Mutating a minibinder against a tyrosinase copper-binding domain-containing protein

The target was a tyrosinase copper-binding domain-containing protein from Alphaproteobacteria.

Target sequence: MRSTVCMILDELKGAFPAKRNGPFSPLVNGTPRVEPLKTEQAFSDKDDWTKLDPDWLDLVPDGLGSALNFLSVEAICFYIPAYLAADLTGRLGRVDPAFYLVHGFDDMSRDREVRIWPRERLTWTAYGRMRWERLTRQQALVIVHYLEWRVACDGSDVRHGLVEALKYYWYERAAGRSLGAR

Starting binder sequence: GILEQKKFIVPKKDLKSKAEVKKVMNKANAFVLEMQLEYGDPADVTMSDKITDDGDLMITVTVSDDNN

The predicted pose of the binder on its target:
Amino acid sequence: MRSTVCMILDELKGAFPAKRNGPFSPLVNGTPRVEPLKTEQAFSDKDDWTKLDPDWLDLVPDGLGSALNFLSVEAICFYIPAYLAADLTGRLGRVDPAFYLVHGFDDMSRDREVRIWPRERLTWTAYGRMRWERLTRQQALVIVHYLEWRVACDGSDVRHGLVEALKYYWYERAAGRSLGAR
Amino acid sequence: GILEQKKFIVPKKDLKSKAEVKKVMNKANAFVLEMQLEYGDPADVTMSDKITDDGDLMITVTVSDDNN
């Protein structure tokens, strides 16, 4: 009998390509300075997400901020399974990848405005859809299983946002029904 | 100059709880993400921390344009 964690870890490896096909263009958002620069430097030679050290993931870029703030949409979609695997194995003490999957889709965040330089204005839902829309149905299903695992593990206040995001976005993405949503 | 700054506090009593630290880190990271998007290339978004006199962890997020 295999554990839920082991099953999700296998699903991640099956759904997310292990090796990137060349460098991302760009790897980080905006002009790399300070935190984005450190993130770009740290990930520039990381071609295989399955080989990333979970303890390193918890600290990159500088032991305080999260690289997930700065990675481009293409990069975050490639590297996110490394963060999920690290969380599933209990190796993340500071970084919470579930936050990035939930933000924009829970009741508190979905209708809040995000302003994007120089003058674009979106809801957080619209931004979140743009961030994750390139994921395949298979990849979205693994994310559903990960979030359901987090629902089973987390306290009531964190669990509430996870359930809301699953119902609002991720179940539809895994079923293939979000193609008409914009 | 400093365009925006926000402080996030982990009370001393919560420092041993990974769950409580992560809750505060999620708030700080949400702000970093919002600021990075809103201000874009003209600005730098940075994080720093210190332990206050009361033993709390204080995380400061600063948005600045000192690069020009």

All structures and binding effects described here were predicted by computer, not measured.

1. Aspartate in place of Asn67 left the ranking essentially unchanged, and the starting design remained the current lead. Neither side chain made lasting contact with the target from this binder loop, which probably explains why the added charge mattered little.

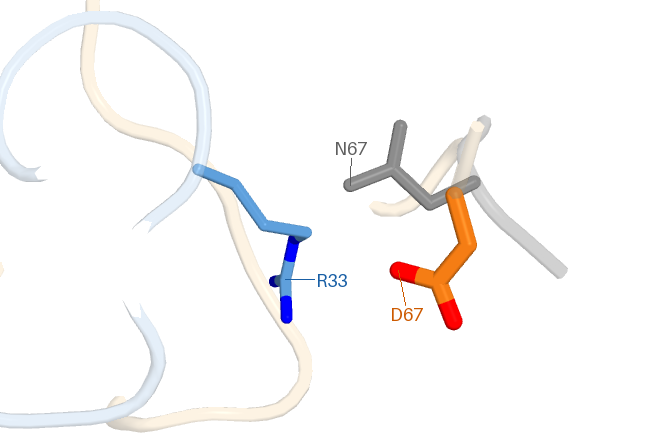
Aspartate (orange) in place of Asn67 (gray), with the target's Arg33 in blue. Dashes in these pictures mark polar contacts in a single prediction; a bond that most other predictions lack is treated as absent in the text.

2. With alanine in place of Leu33, the design ranked far lower than the current lead. This leucine, in the binder's first helix, only grazed the target's Asn69, Trp124 and Arg131, and alanine kept just a faint contact with Trp124. Such light contacts do not explain so large a drop, though leucine may have filled space or supported the binder's fold.

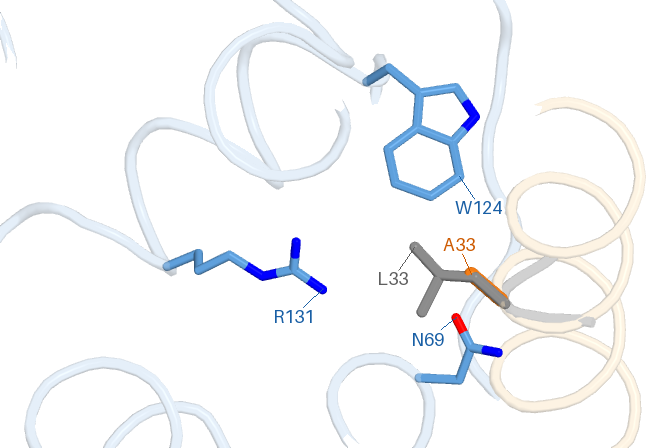
Alanine in place of Leu33, with target residues Asn69, Trp124 and Arg131.

3. Leucine in place of Glu34, together with valine in place of Asp41, was disfavored by the calculation. On the helix, Leu34 still lay against the target's Trp124 but lost the salt bridge to Arg112. In the following loop, Val41 traded contact with the target's Gly30 and hydrogen bonds to Thr31 and Arg33 for packing against Trp117. The binder's Gln36 gained a hydrogen bond to the backbone of target Asn69. Losing the charge pair may have hurt, but neither mutation was tested alone.

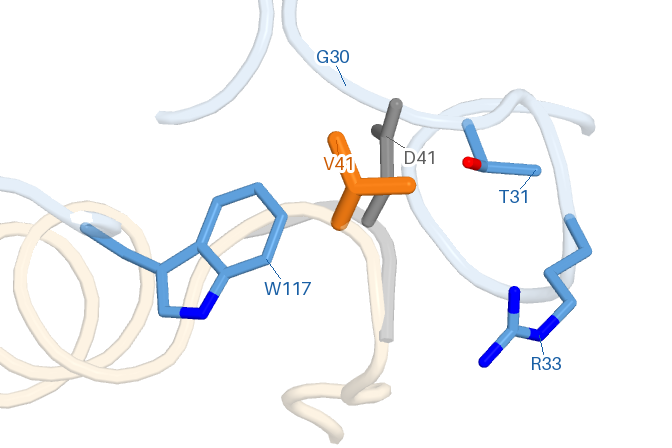
Valine in place of Asp41, with target residues Gly30, Thr31, Arg33 and Trp117.

4. A design with phenylalanine in place of Leu33 and asparagine in place of Asp44 ranked lower. The ring pressed against the target's Trp124, Tyr127 and Arg131, making fuller contact than leucine had. In the binder's second strand, Asn44 touched the target's Val34 and replaced the salt bridge to Arg33 with a hydrogen bond. Either the lost charge or the ring's bulk could have outweighed the extra packing.

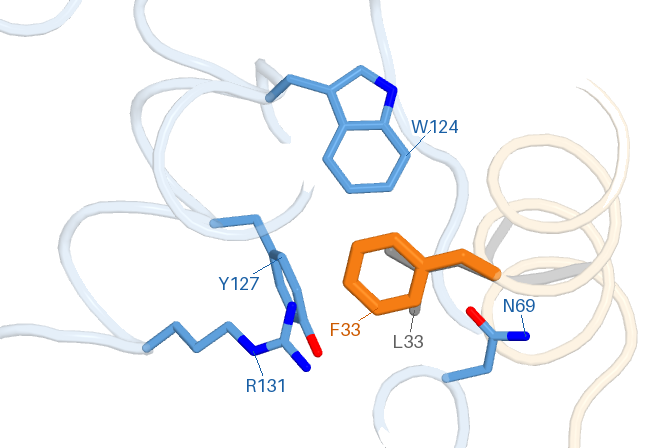
Phenylalanine in place of Leu33, with target residues Asn69, Trp124, Tyr127 and Arg131.

5. Glycine in place of Gln36 made no appreciable difference. Glutamine had rested on the target's Phe70, whereas glycine had no persistent partner, suggesting that this helix side chain contributed little.

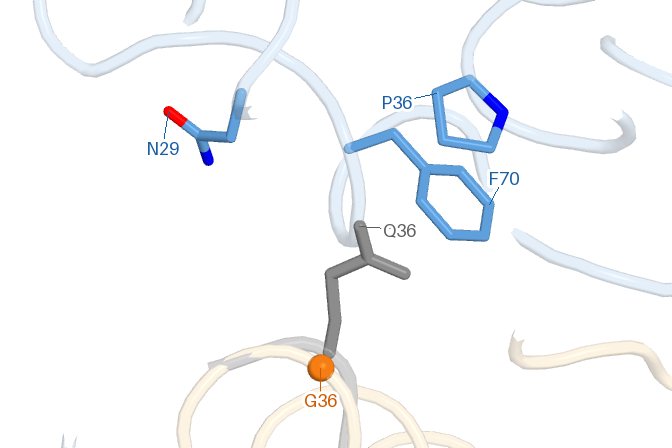
Glycine in place of Gln36, with target residues Asn29, Pro36 and Phe70.

6. Tyrosine in place of Glu38 ranked about level with the current lead. This helix position lost its salt bridge to the target's Arg115 but kept the packing and the hydrogen bond between their backbones. The negative charge therefore seemed dispensable.

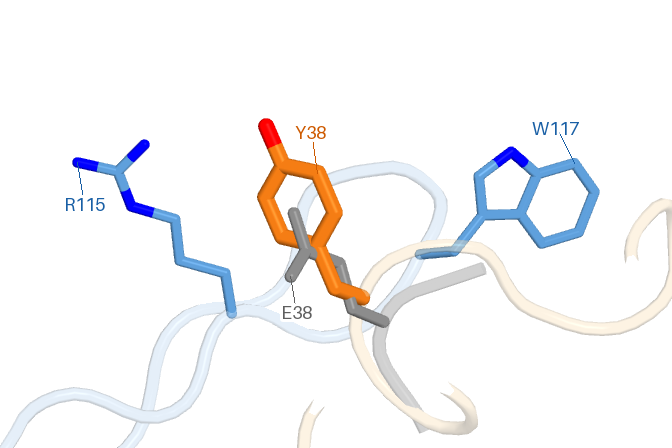
Tyrosine in place of Glu38, with target residues Arg115 and Trp117.

7. Combining asparagine in place of Ala30 with valine in place of Leu37 lowered the ranking. Asn30 stayed against the target's Phe99 and added a hydrogen bond to His103. Val37 still reached the target's Val114 and Tyr127 but lost Ile116, Trp124 and the backbone hydrogen bond with Trp117. Elsewhere in the binder, Gln36 gained a hydrogen bond to target Asn69, while Lys23 lost its salt bridge to target Asp157 and Glu38 its backbone bond to target Arg115. Valine, shorter and less suited to helices, plausibly fitted this hydrophobic patch less well, although Asn30 may have shared the blame.

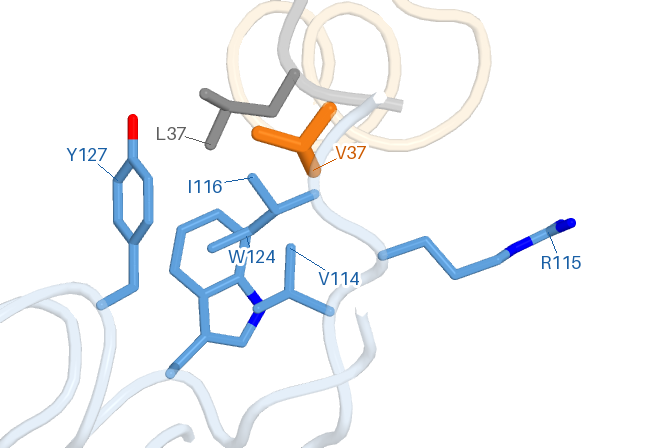
Valine in place of Leu37, with target residues Val114, Arg115, Ile116, Trp124 and Tyr127.

8. Tyrosine in place of Val32 was disfavored by the calculation. It preserved this helix position's packing against the target's Asn69 and Phe70 and also reached Glu35, forming a hydrogen bond. The contacts alone do not account for the decline; perhaps the large ring was hard to accommodate.

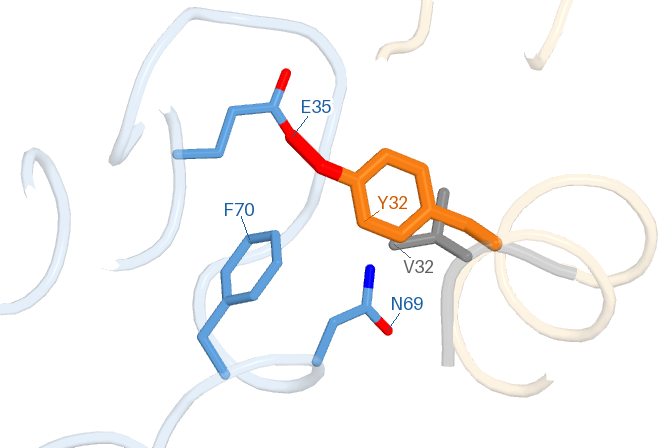
Tyrosine in place of Val32, with target residues Glu35, Asn69 and Phe70.

9. With tyrosine in place of Asn29 and asparagine in place of Glu38, the design ranked higher and became the current lead. The binder's Asn29 had touched and hydrogen-bonded to the target's Asn69. Tyr29 held that residue through its own backbone, lay across the target's Gly65 and Ser66, and hydrogen-bonded to Arg94 and the backbone of Leu64. Asn38 exchanged the salt bridge with target Arg115 for an added hydrogen bond to its backbone. Along the same helix, Met25 and Leu33 gained packing against the target's Arg94 and Tyr127, respectively. A flat ring may suit the backbone left exposed by small glycine and serine residues, but the two mutations were not separated.

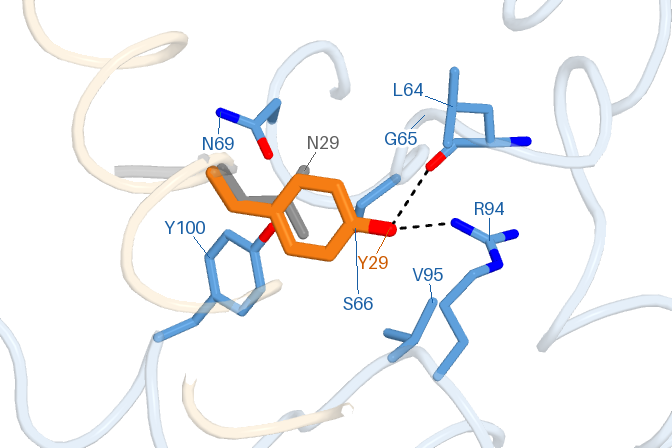
Tyrosine in place of Asn29, with target residues including Leu64, Gly65, Ser66, Asn69 and Arg94.

10. Leucine in place of Lys22 and tyrosine in place of Ser48 left the ranking about where it was, and neither was kept. On the helix, Leu22 lay against the target's Arg94 and Asp96 but lacked lysine's salt bridge to Asp87 and hydrogen bond to the Leu92 backbone. The binder's Lys18 moved its hydrogen bond from target Gly90 to Leu92, possibly compensating. In the second strand, Tyr48 only brushed the target's Leu64, as serine had.

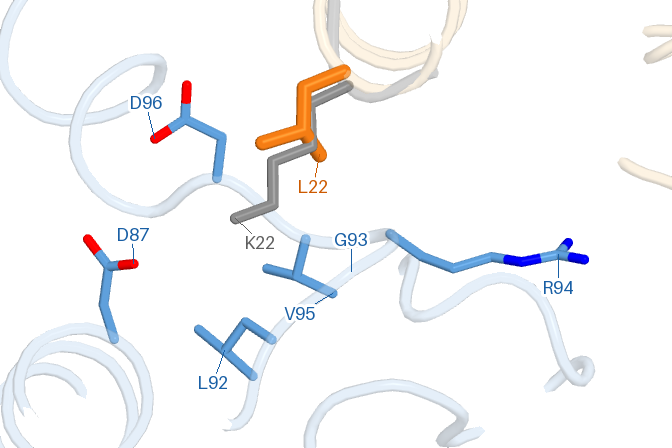
Leucine in place of Lys22, with target residues including Asp87, Leu92, Arg94 and Asp96.

11. Alanine in place of Pro42 was favored by the calculation and joined Tyr29 and Asn38 in the current lead. Both proline and alanine sat against the target's Trp117, so the local contact did not explain the gain. Farther away, the binder's Thr46 picked up target Glu35, and Tyr29 reached target Tyr100 while losing its backbone hydrogen bond to Asn69. Removing proline's rigid ring from the loop may have let the helix and strand settle differently.

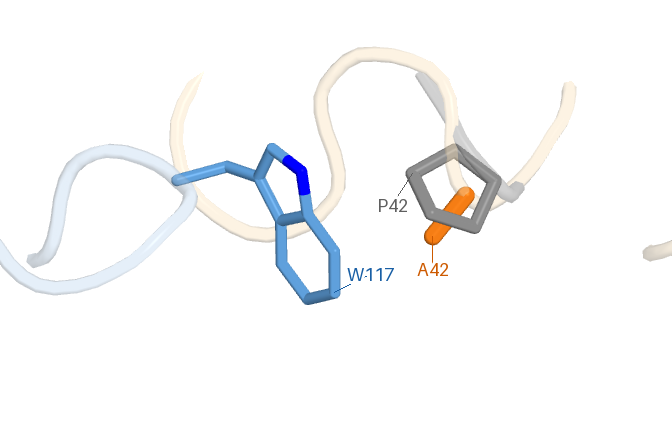
Alanine in place of Pro42, with the target's Trp117.

12. Isoleucine in place of Gly40 ranked much like the current lead and was not retained. Glycine had only skimmed the target's Trp117, whereas isoleucine packed against it and the target's Asn29 and Gly30. Its loop neighbor Asp41, however, lost packing with target Thr31 and a hydrogen bond to Arg33, and the binder's Thr46 lost target Val34. The gains and losses may have canceled.

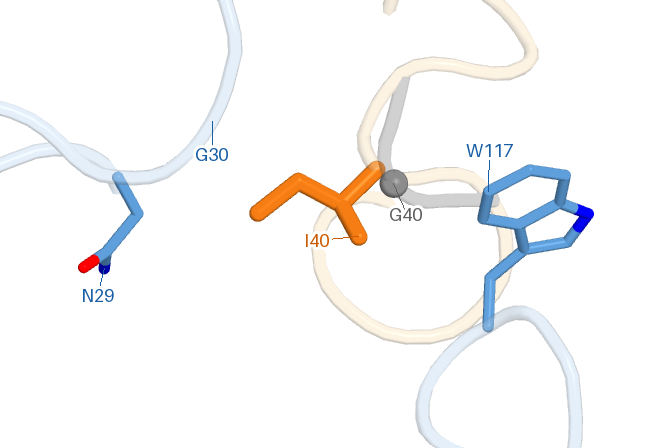
Isoleucine in place of Gly40, with target residues Asn29, Gly30 and Trp117.

13. Phenylalanine in place of Lys22, paired with glutamate in place of Asp41, was neither favored nor disfavored, so the current lead stood. Phe22 spread along the target from Leu92 to Asp96, while the binder's Lys18 took over the bonds to target Asp87 and Leu92. Glu41 gave up aspartate's hydrogen bonds to the target's Thr31 and Arg33 and made only glancing contacts. Those loop bonds thus appeared nonessential, unless Phe22 masked their loss.

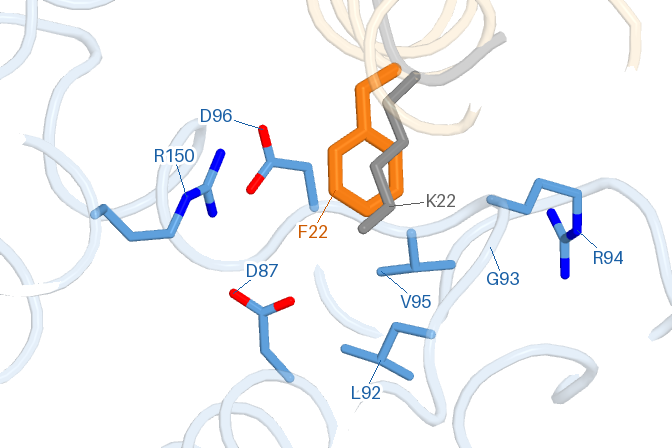
Phenylalanine in place of Lys22, with target residues including Asp87 and Leu92 through Asp96.

14. A design carrying alanine in place of Val32 and glutamine in place of Asn38 roughly tied with the current lead and did not replace it. Ala32 lost the target's Phe70 and scarcely reached Asn69. Gln38 kept the packing and backbone pairing with target Arg115, but not asparagine's additional hydrogen bond. Neither that bond nor valine's packing seemed critical.

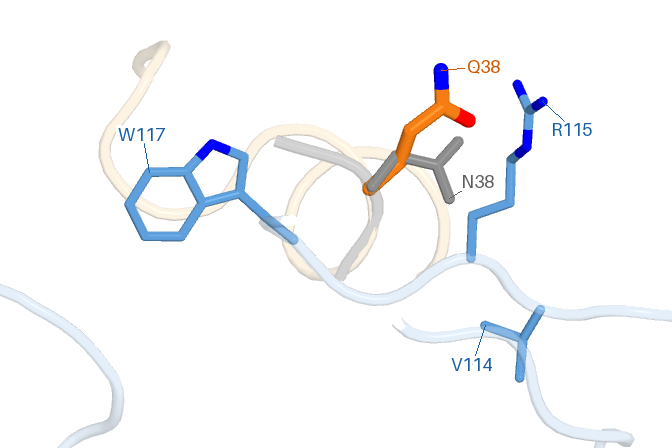
Glutamine in place of Asn38, with target residues Val114, Arg115 and Trp117.

15. Phenylalanine in place of Tyr29, with glutamate in place of Asp41, brought no clear change, and the current lead stayed. Phe29 still covered the target's Gly65 and Ser66 and touched Asn69, but lost Val95, Tyr100 and the hydrogen bonds to the Leu64 and Gly65 backbone. Glu41 kept a backbone hydrogen bond to target Arg33 and leaned on Trp117. The result suggested that the ring at position 29 mattered more than its hydroxyl.

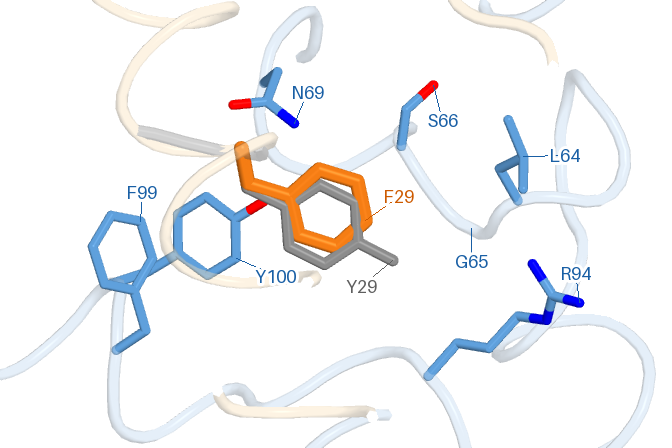
Phenylalanine in place of Tyr29, with target residues including Leu64, Gly65, Ser66, Asn69 and Tyr100.

The best design overall was design 11, with tyrosine in place of Asn29, asparagine in place of Glu38 and alanine in place of Pro42. It ranked far higher than the start, and its interface was predicted with confidence.

Final binder sequence: GILEQKKFIVPKKDLKSKAEVKKVMNKAYAFVLEMQLNYGDAADVTMSDKITDDGDLMITVTVSDDNN

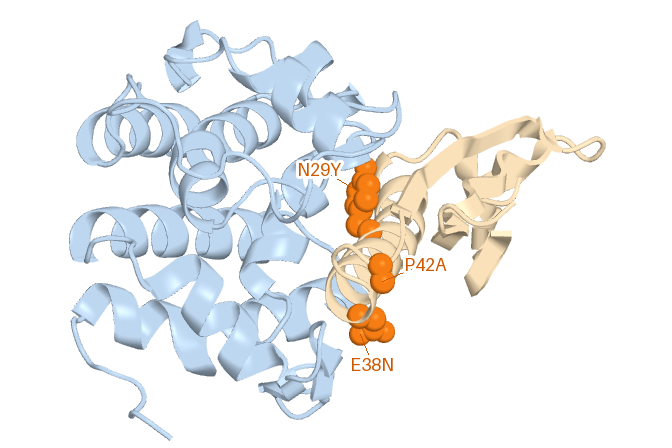
The final complex, with the target in pale blue, the binder in pale orange and the mutated side chains as orange spheres.

For this target, the predictions favor a binder helix with leucine at position 33, beside the target's Trp124, followed by a loop with alanine rather than proline at 42, against the target's Trp117. Less directly, paired mutations point to an aromatic ring at 29 over the target's Gly65 and Ser66, a small residue at 30 against Phe99, and leucine at 37 among Val114, Trp124 and Tyr127. They also support acidic residues at binder positions 34 and 44, facing the target's Arg112 and Arg33.

Binder positions 22, 36, 38 and 40 tolerated quite different side chains, and 41 accepted glutamate. The predictions argue most strongly against alanine at 33, and also against tyrosine at 32. Phenylalanine at 33 and valine at 37 or 41 appeared only in disfavored pairs and deserve caution. Added contacts alone did not reliably improve predicted binding.